# Side-chain swaps in a nanobody against IS1477 transposase

The nanobody covers the lysine- and arginine-rich N-terminal strand of bacterial IS1477 transposase, along with a neighbouring surface of helices and loops that mixes aromatic and small polar residues.

Target: MKKSRFTTEQIIGFIKQADAGMAVAELCRQHGFSPASFYQWRAKYGGMEAEDAKRLKELEQENNRLKRLLAEAHLDIEALKVGFGVKR

Starting nanobody: EVQLQESGGGLVQAGGSLRLSCAASGRTSSIYSIGWFRQAPGKEREFVAEILWRGDITYYADSVKGRFTISRDNAKNTVYLQMNSLKPEDTAVYYCAAFTMDDVHSDYWGQGTQVTVSS

Co-folded model of the target and the binder:
């Protein structure tokens, strides 16, 4: 089952606590996330403020939406080519 | 989409052993890591162990180090948790979770398997 457990703001907060010296193992114990998740978050968002990380997430979502729309448009174009395209 | 199915839970006496399995299916190529978590009645879910889907990197909670071993068989898309020297405080529902490379905000979870350690 897919779950989204933490907001971008919360994730930035965890990264900042680790930067201030809290052990990653302690953060995992306190908040119930995995070490691998934390390291992925830090790789993606390290050094960002929460508003920048939120904007990055929004842009990624829009990019994925645009990719889906582009794929659908290409399928529509190929269908039209079949309707107009004739064997020469 | 990743789907997970746990197995191997049961009743065991203190000092005994169990091996849990987590079988992954679906978009398994997107998996970054598989982790085990547990939740005892009236307590928050806590991290137990984790293994990266590729490579040999593992992580353990301090409470299980030296007693539990996580391992992987990629041919079967399965992760194992070998639990030795079990204690009554290890009693919980154990969940496996998959964390993916393409969405660091979302997790995939199994249904859970009960482990009960009697004194």
């Amino acid at each position: 089952m897919k779950k989204s457990r933490f907001t971008t703001e919360q994730i930035i907060g965890f990264i900042k606590q680790a930067d201030a010296g809290m052990a990653v193992a302690e953060l995992c114990r306190q908040h119930g996330f995995s070490p691998a998740s934390f390291y992925q978050w830090r790789a993606k968002y390290g050094g960002m403020e929460a508003e920048d990380a939120k904007r990055l997430k929004e842009l990624e979502q829009e990019n994925n939406r645009l990719k889906r729309l582009l794929a659908e448009a290409h399928l529509d174009i190929e269908a039209l080519k079949v309707g107009f395209g004739v064997k020469r | 989409e990743v789907q997970l199915q746990e197995s191997g839970g049961g009743l065991v006496q203190a000092g005994g052993s169990l091996r849990l399995s987590c079988a992954a299916s679906g978009r398994t190529s997107s998996i970054y890591s598989i982790g085990w978590f547990r939740q005892a009645p009236g307590k928050e879910r806590e991290f137990v162990a984790e293994i990266l889907w590729r490579g040999d990197i593992t992580y353990y909670a301090d409470s299980v180090k030296g007693r539990f071993t996580i391992s992987r068989d990629n041919a079967k898309n399965t992760v194992y948790l070998q639990m030795n020297s079990l204690k009554p405080e290890d009693t919980a529902v154990y969940y496996c979770a998959a964390f993916t490379m393409d969405d660091v905000h979302s997790d995939y979870w199994g249904q859970g398997t009960q482990v009960t350690v009697s004194s």

Nothing here is measured: the structures are computed, and every outcome is inferred from them. Numbering is sequential along each chain, with no antibody scheme. A script chooses the swaps, all in the binder, and each step is compared with the working design, the best so far.

## Step 1: p.Val104Pro

Binder Val104, in CDR3, packs against target Gln40 and Trp41, and its backbone hydrogen-bonds to the latter. With proline, predicted affinity is lower, so valine stays. The backbone bond survives but the packing does not, which may account for the loss in this setting.

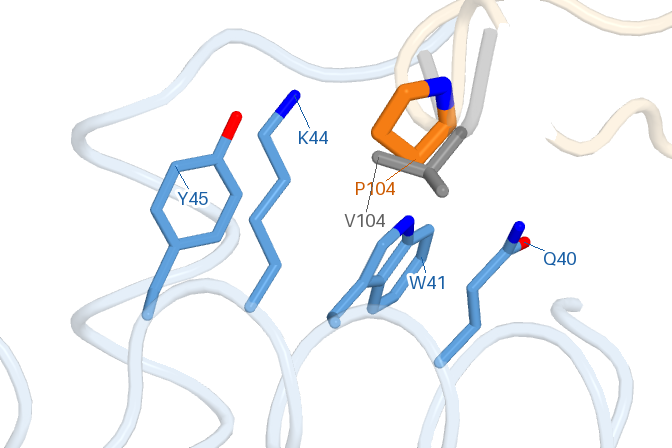
Swap p.Val104Pro, with the old side chain gray, the new one orange, and target Gln40, Trp41, Lys44 and Tyr45 blue. Here and below, any dashes link polar atoms that lie close in one sampled model; a bond that most other predictions lack is treated as absent in the text.

## Step 2: p.Leu52Phe + p.Ser106Arg + p.Tyr108Trp

Leu52 in CDR2 grazes target Ala36, while CDR3's Ser106 and Tyr108 rest on target Lys2. Predicted affinity is much lower, and the swaps are dropped. No reliable pose emerges; added bulk, or positive charge beside the basic strand, could be responsible.

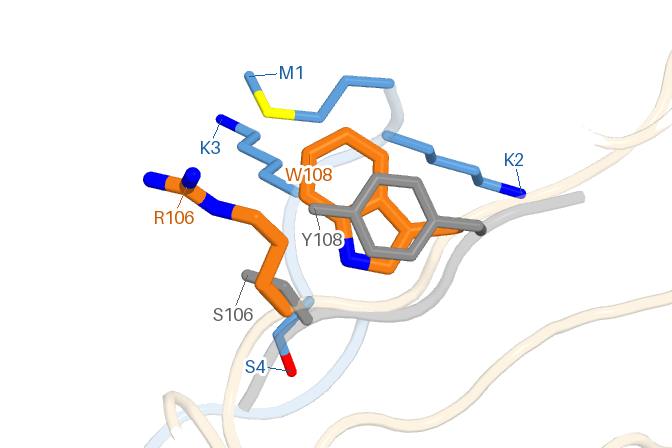
Swaps p.Ser106Arg + p.Tyr108Trp beside target Met1, Lys2, Lys3 and Ser4.

## Step 3: p.Ser33Thr + p.Ser106Asn + p.Asp107Glu

Ser33 in CDR1 just reaches target Ala36. In CDR3, Ser106 touches target Lys2, and Asp107 pairs backbones with target Lys3 and forms a salt bridge with target Arg5. Predicted affinity is essentially unchanged, and the working design stands. These conservative swaps preserve those contacts, and small gains, such as binder Thr33 packing on target Ala36, may offset binder Asp103 losing its salt bridge.

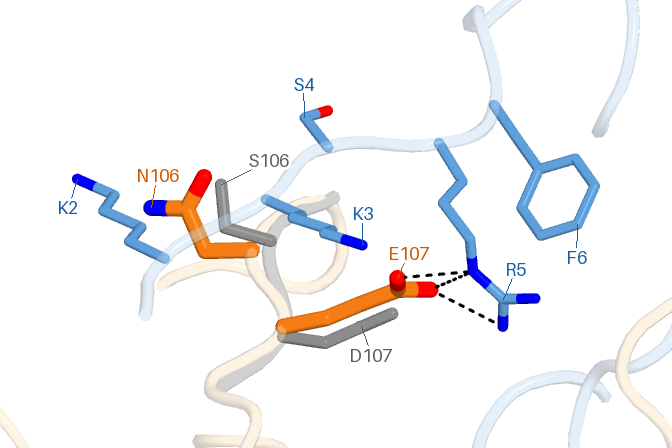
Swaps p.Asp107Glu + p.Ser106Asn along target Lys2 to Phe6.

## Step 4: p.Tyr32Thr

Tyr32 in CDR1 lies against target Ala36 and Gln40. The swap lowers predicted affinity and is discarded. Threonine hydrogen-bonds to target Gln40, but that apparently cannot replace the ring's packing across the helix.

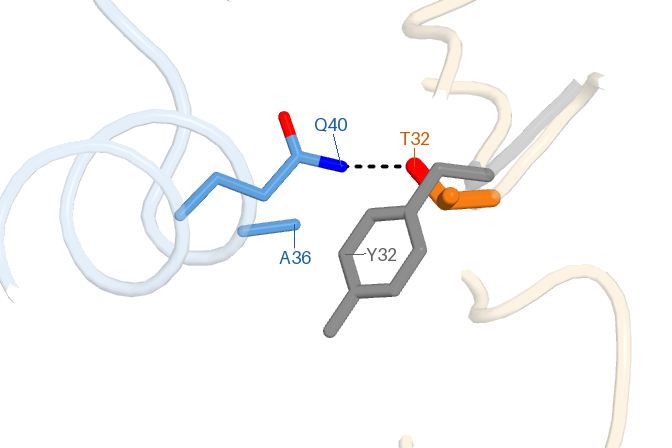
Swap p.Tyr32Thr beside target Ala36 and Gln40.

## Step 5: p.Asp107Tyr

Binder Asp107 holds target Arg5 by charge and target Lys3 through the backbone. Predicted affinity is higher with tyrosine, which enters the working design.

The backbone pairing moves to target Ser4, and the new residue packs against target Phe6 and Phe33 while hydrogen-bonding to target Ser34 and Ser37. Binder Arg45 also no longer sits near the like charge of target Arg5. Seating a ring against two phenylalanines is probably worth more than the salt bridge it replaces.

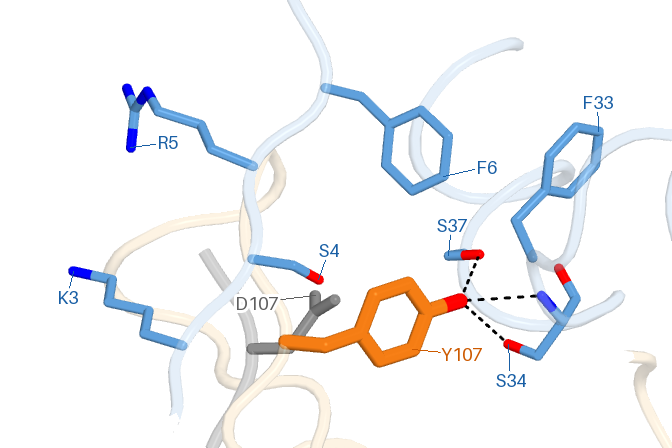
Swap p.Asp107Tyr among target Ser4, Arg5, Phe6, Phe33, Ser34 and Ser37.

## Step 6: p.Ser106Gly + p.Tyr107Phe + p.Tyr108Phe

Binder Ser106 now touches target Lys3 and hydrogen-bonds to target Arg5. Binder Tyr107 meets the two phenylalanines, and its neighbour Tyr108 covers target Met1 and Lys3. The trio is rejected, with much lower predicted affinity. The complex cannot be modelled confidently. Three hydroxyls disappear and glycine may loosen CDR3, but no single cause is isolated.

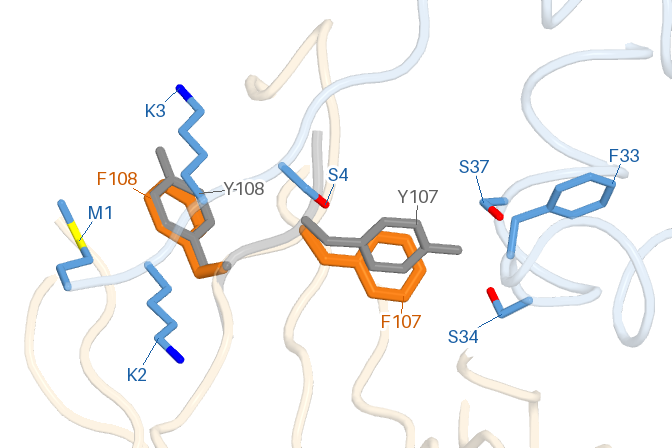
Swaps p.Tyr107Phe + p.Tyr108Phe, laid onto the earlier pose, near target Met1, Lys3, Phe33 and Ser37.

## Step 7: p.Ser33Tyr + p.Ser106Phe + p.Tyr107Arg

Binder Ser33 brushes target Ala36, while binder Ser106 and Tyr107 engage the target's strand and phenylalanine pair. Predicted affinity falls sharply, and nothing is kept. With no trustworthy pose, crowding at the former serines and repulsion of arginine by the basic strand remain conjectures.

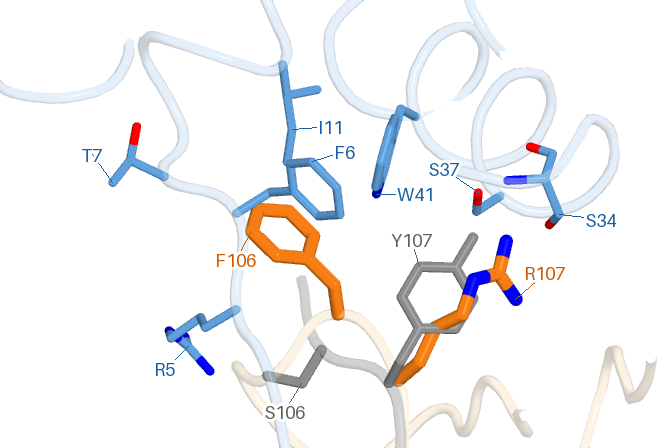
Swaps p.Tyr107Arg + p.Ser106Phe, laid onto the earlier pose, near target Arg5, Phe6, Ser34 and Trp41.

## Step 8: p.Ile57Thr + p.Val104Pro + p.His105Gln

Ile57 in CDR2 has no lasting target contact, and binder Val104 now touches only target Trp41. His105 in CDR3 packs against target Arg5, Thr8, Ile11 and Tyr45, hydrogen-bonding to that tyrosine and the target Phe6 backbone. Together the swaps give higher predicted affinity, and all three are carried forward.

Binder Gln105 keeps those hydrogen bonds and adds one to target Thr8. Binder Pro104 retains the backbone bond to target Trp41, and the new threonine makes no steady contact. Glutamine's extra bond is a plausible contributor, given that proline alone is unfavorable in step 1, but the background differs and credit cannot be assigned.

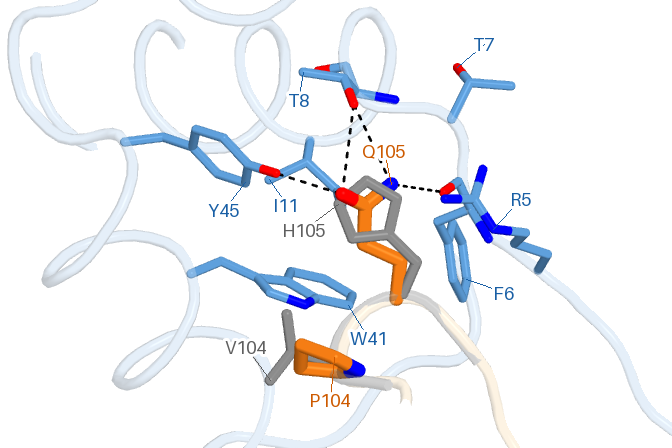
Swaps p.His105Gln + p.Val104Pro among target Phe6, Thr8, Ile11, Trp41 and Tyr45.

## Step 9: p.Tyr32Asn + p.Leu52Phe + p.Tyr107His

Binder Tyr32 covers target Ala36 and Gln40, binder Leu52 skims the same alanine, and binder Tyr107 spans the target's phenylalanines and serines. The result is much lower predicted affinity, so the working design holds.

Phenylalanine gains packing on target Ala36, but asparagine hardly reaches target Gln40. Histidine touches target Phe6 and Trp41 while losing target Phe33, Ser34 and Ser37. Weakening both tyrosine sites probably outweighs the gains.

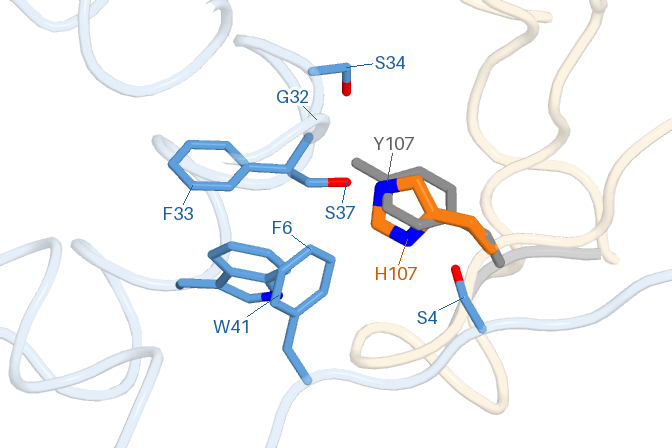
Swap p.Tyr107His among target Phe6, Phe33, Ser34, Ser37 and Trp41.

## Step 10: p.Tyr59Trp + p.Asp103Gly + p.Tyr107Arg

Tyr59 in CDR2 rests on target Pro35, Ala36 and Tyr39. In CDR3, Asp103 forms a salt bridge with target Lys3, and Tyr107 occupies the aromatic site. Predicted affinity is far lower, and the variant is set aside. Its placement is uncertain, but removing an acid and adding arginine likely suits the basic strand poorly.

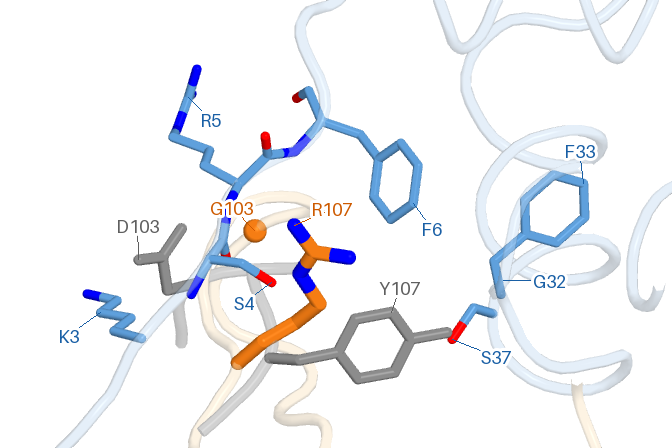
Swaps p.Tyr107Arg + p.Asp103Gly, laid onto the earlier pose, near target Lys3, Arg5, Phe6 and Phe33.

## Step 11: p.Glu50Leu + p.Tyr107Asn + p.Tyr108Ser

Glu50 in CDR2 hydrogen-bonds to target Ser34 and the target Ala36 backbone. The two CDR3 tyrosines cover target Phe6, Phe33, Met1 and Lys3. A large drop in predicted affinity rules this set out. No dependable pose results, though leucine cannot make glutamate's bonds and the loss of two rings presumably costs packing.

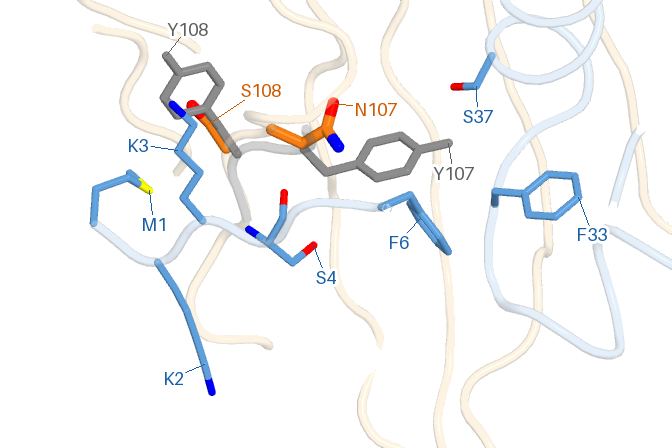
Swaps p.Tyr107Asn + p.Tyr108Ser, laid onto the earlier pose, near target Met1, Lys3, Phe6 and Phe33.

## Step 12: p.Gln105Asp

Binder Gln105 hydrogen-bonds to target Phe6, Thr8 and Tyr45 and lies against target Arg5 and Ile11. Aspartate gives lower predicted affinity, so glutamine remains. A salt bridge to target Lys57 appears, but the Thr8 bond, one Phe6 bond and the Arg5 packing vanish. The shorter acid seems unable to serve all of the amide's partners.

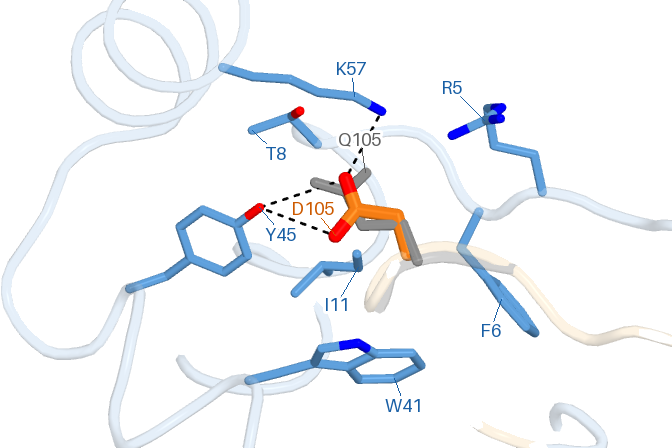
Swap p.Gln105Asp among target Arg5, Phe6, Thr8, Tyr45 and Lys57.

## Step 13: p.Asp103Arg

Binder Asp103 pairs with the positive charge of target Lys3. Reversing its charge makes predicted affinity much lower, and aspartate is retained. The model finds no convincing pose. Repulsion is the likely cause, since arginine would face several basic target residues.

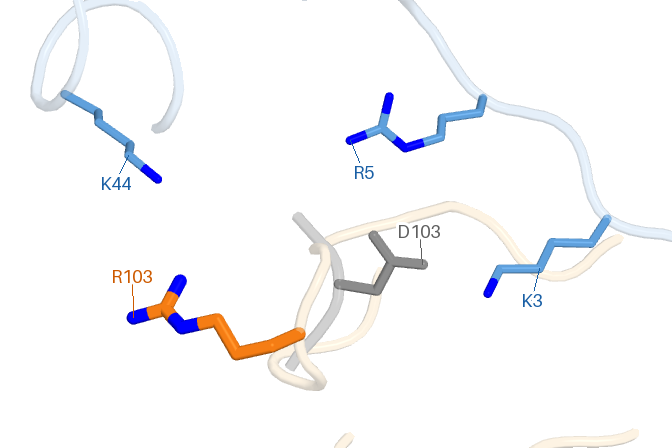
Swap p.Asp103Arg, laid onto the earlier pose, near target Lys3, Arg5 and Lys44.

## Step 14: p.Met101Ser + p.Gln105Leu + p.Tyr107Asp

Within CDR3, Met101 grazes target Gln40, Gln105 bonds to target Phe6, Thr8 and Tyr45, and binder Tyr107 fills the aromatic site. Predicted affinity is much lower; none of the swaps is adopted.

Serine stays peripheral, leucine only brushes target Trp41 and Tyr45, and aspartate returns to target Lys3 and Arg5. Giving up both the polar network and the ring packing probably explains the decline.

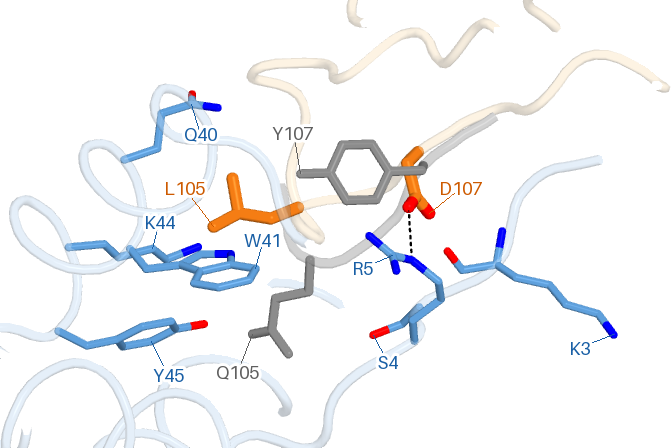
Swaps p.Gln105Leu + p.Tyr107Asp, with the old binder laid onto the new pose, near target Lys3, Arg5, Trp41 and Tyr45.

## Step 15: p.Tyr107Phe

Binder Tyr107 packs against target Phe6 and Phe33 and hydrogen-bonds to target Ser34 and Ser37. Without its hydroxyl, predicted affinity is about the same, and tyrosine stays. Phenylalanine keeps the backbone pairing with target Ser4 and packs against all four residues plus target Trp41. The ring therefore seems to matter most, and the loss in step 6 likely involves the accompanying swaps.

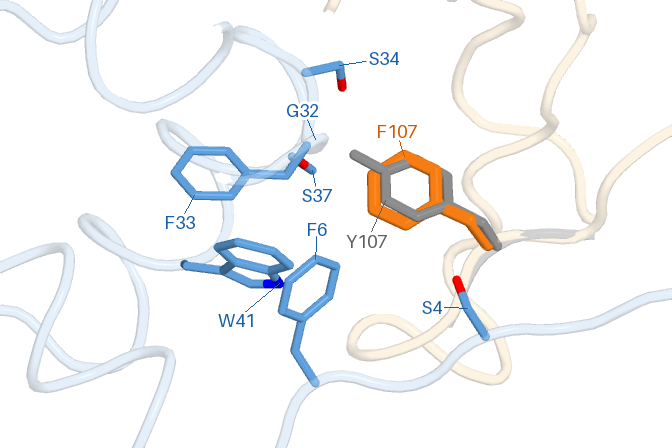
Swap p.Tyr107Phe among target Ser4, Phe6, Phe33, Ser34, Ser37 and Trp41.

## Step 16: p.Asp103Thr + p.Tyr107Glu + p.Tyr108Thr

Binder Asp103 and Tyr108 both contact target Lys3, while binder Tyr107 sits on the phenylalanine pair. This combination has far lower predicted affinity and is abandoned.

The pose shifts. Binder Thr103 hydrogen-bonds to target Lys44, glutamate forms a salt bridge with target Arg5, and binder Thr108 has no stable partner. Framework Phe37 also leaves target Gly32 and Phe33. The new polar contacts apparently cannot repay the lost aromatic packing.

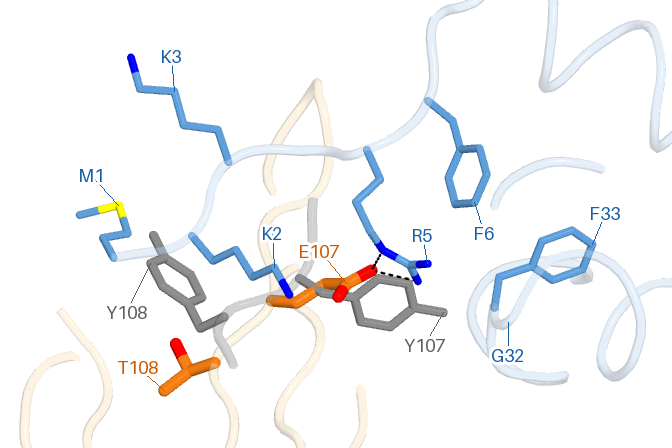
Swaps p.Tyr107Glu + p.Tyr108Thr near target Met1, Lys2, Lys3, Arg5 and Phe33.

## Step 17: p.Gln105Leu

Binder Gln105 links target Thr8, Tyr45 and the Phe6 backbone through hydrogen bonds. With leucine, predicted affinity is much lower, leaving the working design unchanged. Leucine packs against target Arg5, Ile11 and Tyr45 and preserves the backbone pairing, but makes no side-chain hydrogen bonds. This site appears to need polar partners as well as a filled volume.

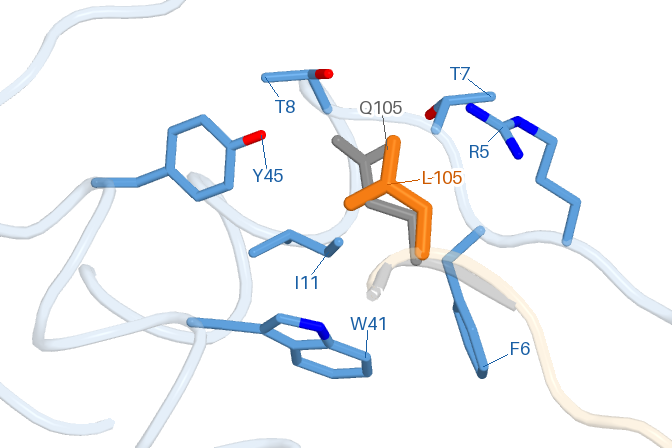
Swap p.Gln105Leu among target Arg5, Phe6, Thr8, Ile11 and Tyr45.

## Step 18: p.Tyr32Leu + p.Pro104Trp + p.Tyr108Leu

Binder Tyr32 meets target Ala36 and Gln40, binder Pro104 bonds through its backbone to target Trp41, and binder Tyr108 covers target Met1 and Lys3. Predicted affinity drops steeply, and the swaps go no further. The pose is too uncertain for contacts to explain why.

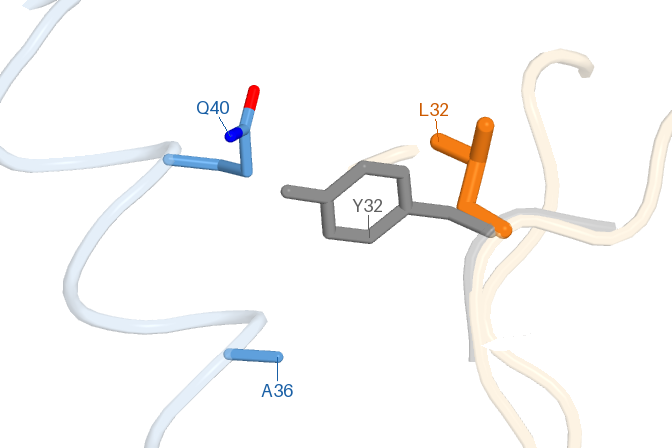
Swap p.Tyr32Leu, laid onto the earlier pose, beside target Ala36 and Gln40.

## Step 19: p.Glu50Gly + p.Tyr59Ser + p.Ser106Val

CDR2's Glu50 and Tyr59 together cover target Ser34, Pro35, Ala36 and Tyr39, while binder Ser106 lies against target Lys3 and Arg5. Much lower predicted affinity excludes the variant. No reliable complex is modelled, but trimming both CDR2 side chains plausibly removes their hold on the start of the helix.

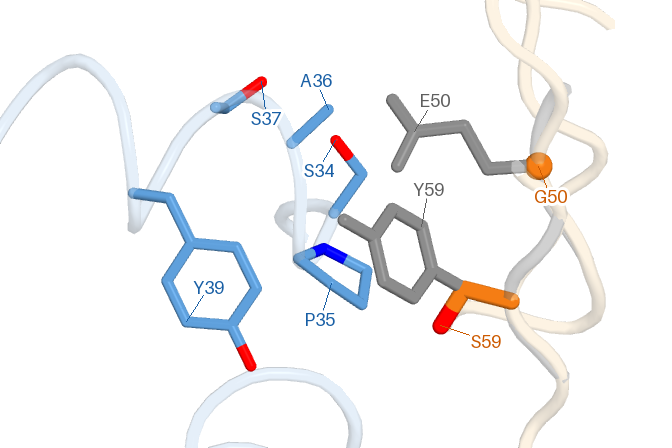
Swaps p.Tyr59Ser + p.Glu50Gly, laid onto the earlier pose, near target Ser34, Pro35, Ala36 and Tyr39.

## The final design and what the target favors

The best design is that of step 8, carrying p.Ile57Thr + p.Val104Pro + p.His105Gln + p.Asp107Tyr. Its predicted affinity is much higher than the starting nanobody's, and its interface is modelled with moderate confidence.

Final nanobody: EVQLQESGGGLVQAGGSLRLSCAASGRTSSIYSIGWFRQAPGKEREFVAEILWRGDTTYYADSVKGRFTISRDNAKNTVYLQMNSLKPEDTAVYYCAAFTMDDPQSYYWGQGTQVTVSS

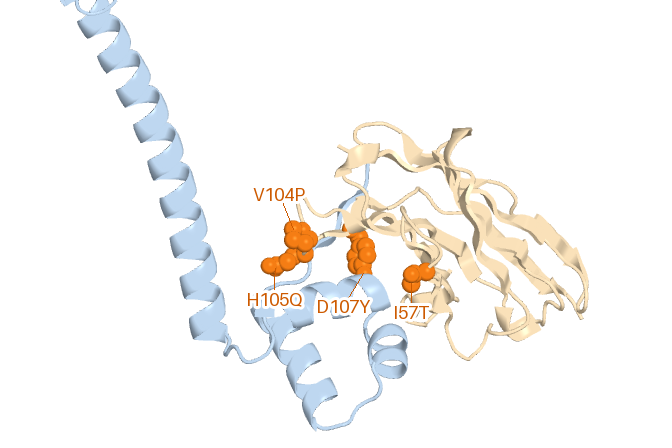
The final complex, with the target pale blue, the binder pale orange and side chains that differ from the start as orange spheres.

The predictions favor a CDR3 that pairs its backbone with the target's N-terminal strand. Binder position 107 does best with tyrosine or phenylalanine against target Phe6 and Phe33. Position 105 favors a polar side chain such as glutamine that reaches target Thr8, Tyr45 and the Phe6 backbone, and position 103 suits an acid near target Lys3.

Outside CDR3, the predictions prefer tyrosine to threonine at binder position 32, over target Ala36 and Gln40. Binder Phe37, Phe47, Glu50 and Tyr59 cover the surface around target Ser34 and Pro35, and binder Tyr108 and Trp109 hold the N-terminus, though none of these is tested alone.

The changes to avoid, by these predictions, are positive charge at 103, leucine or a short acid at 105, and trading the interface's aromatic rings for small or charged side chains, even when a new salt bridge forms.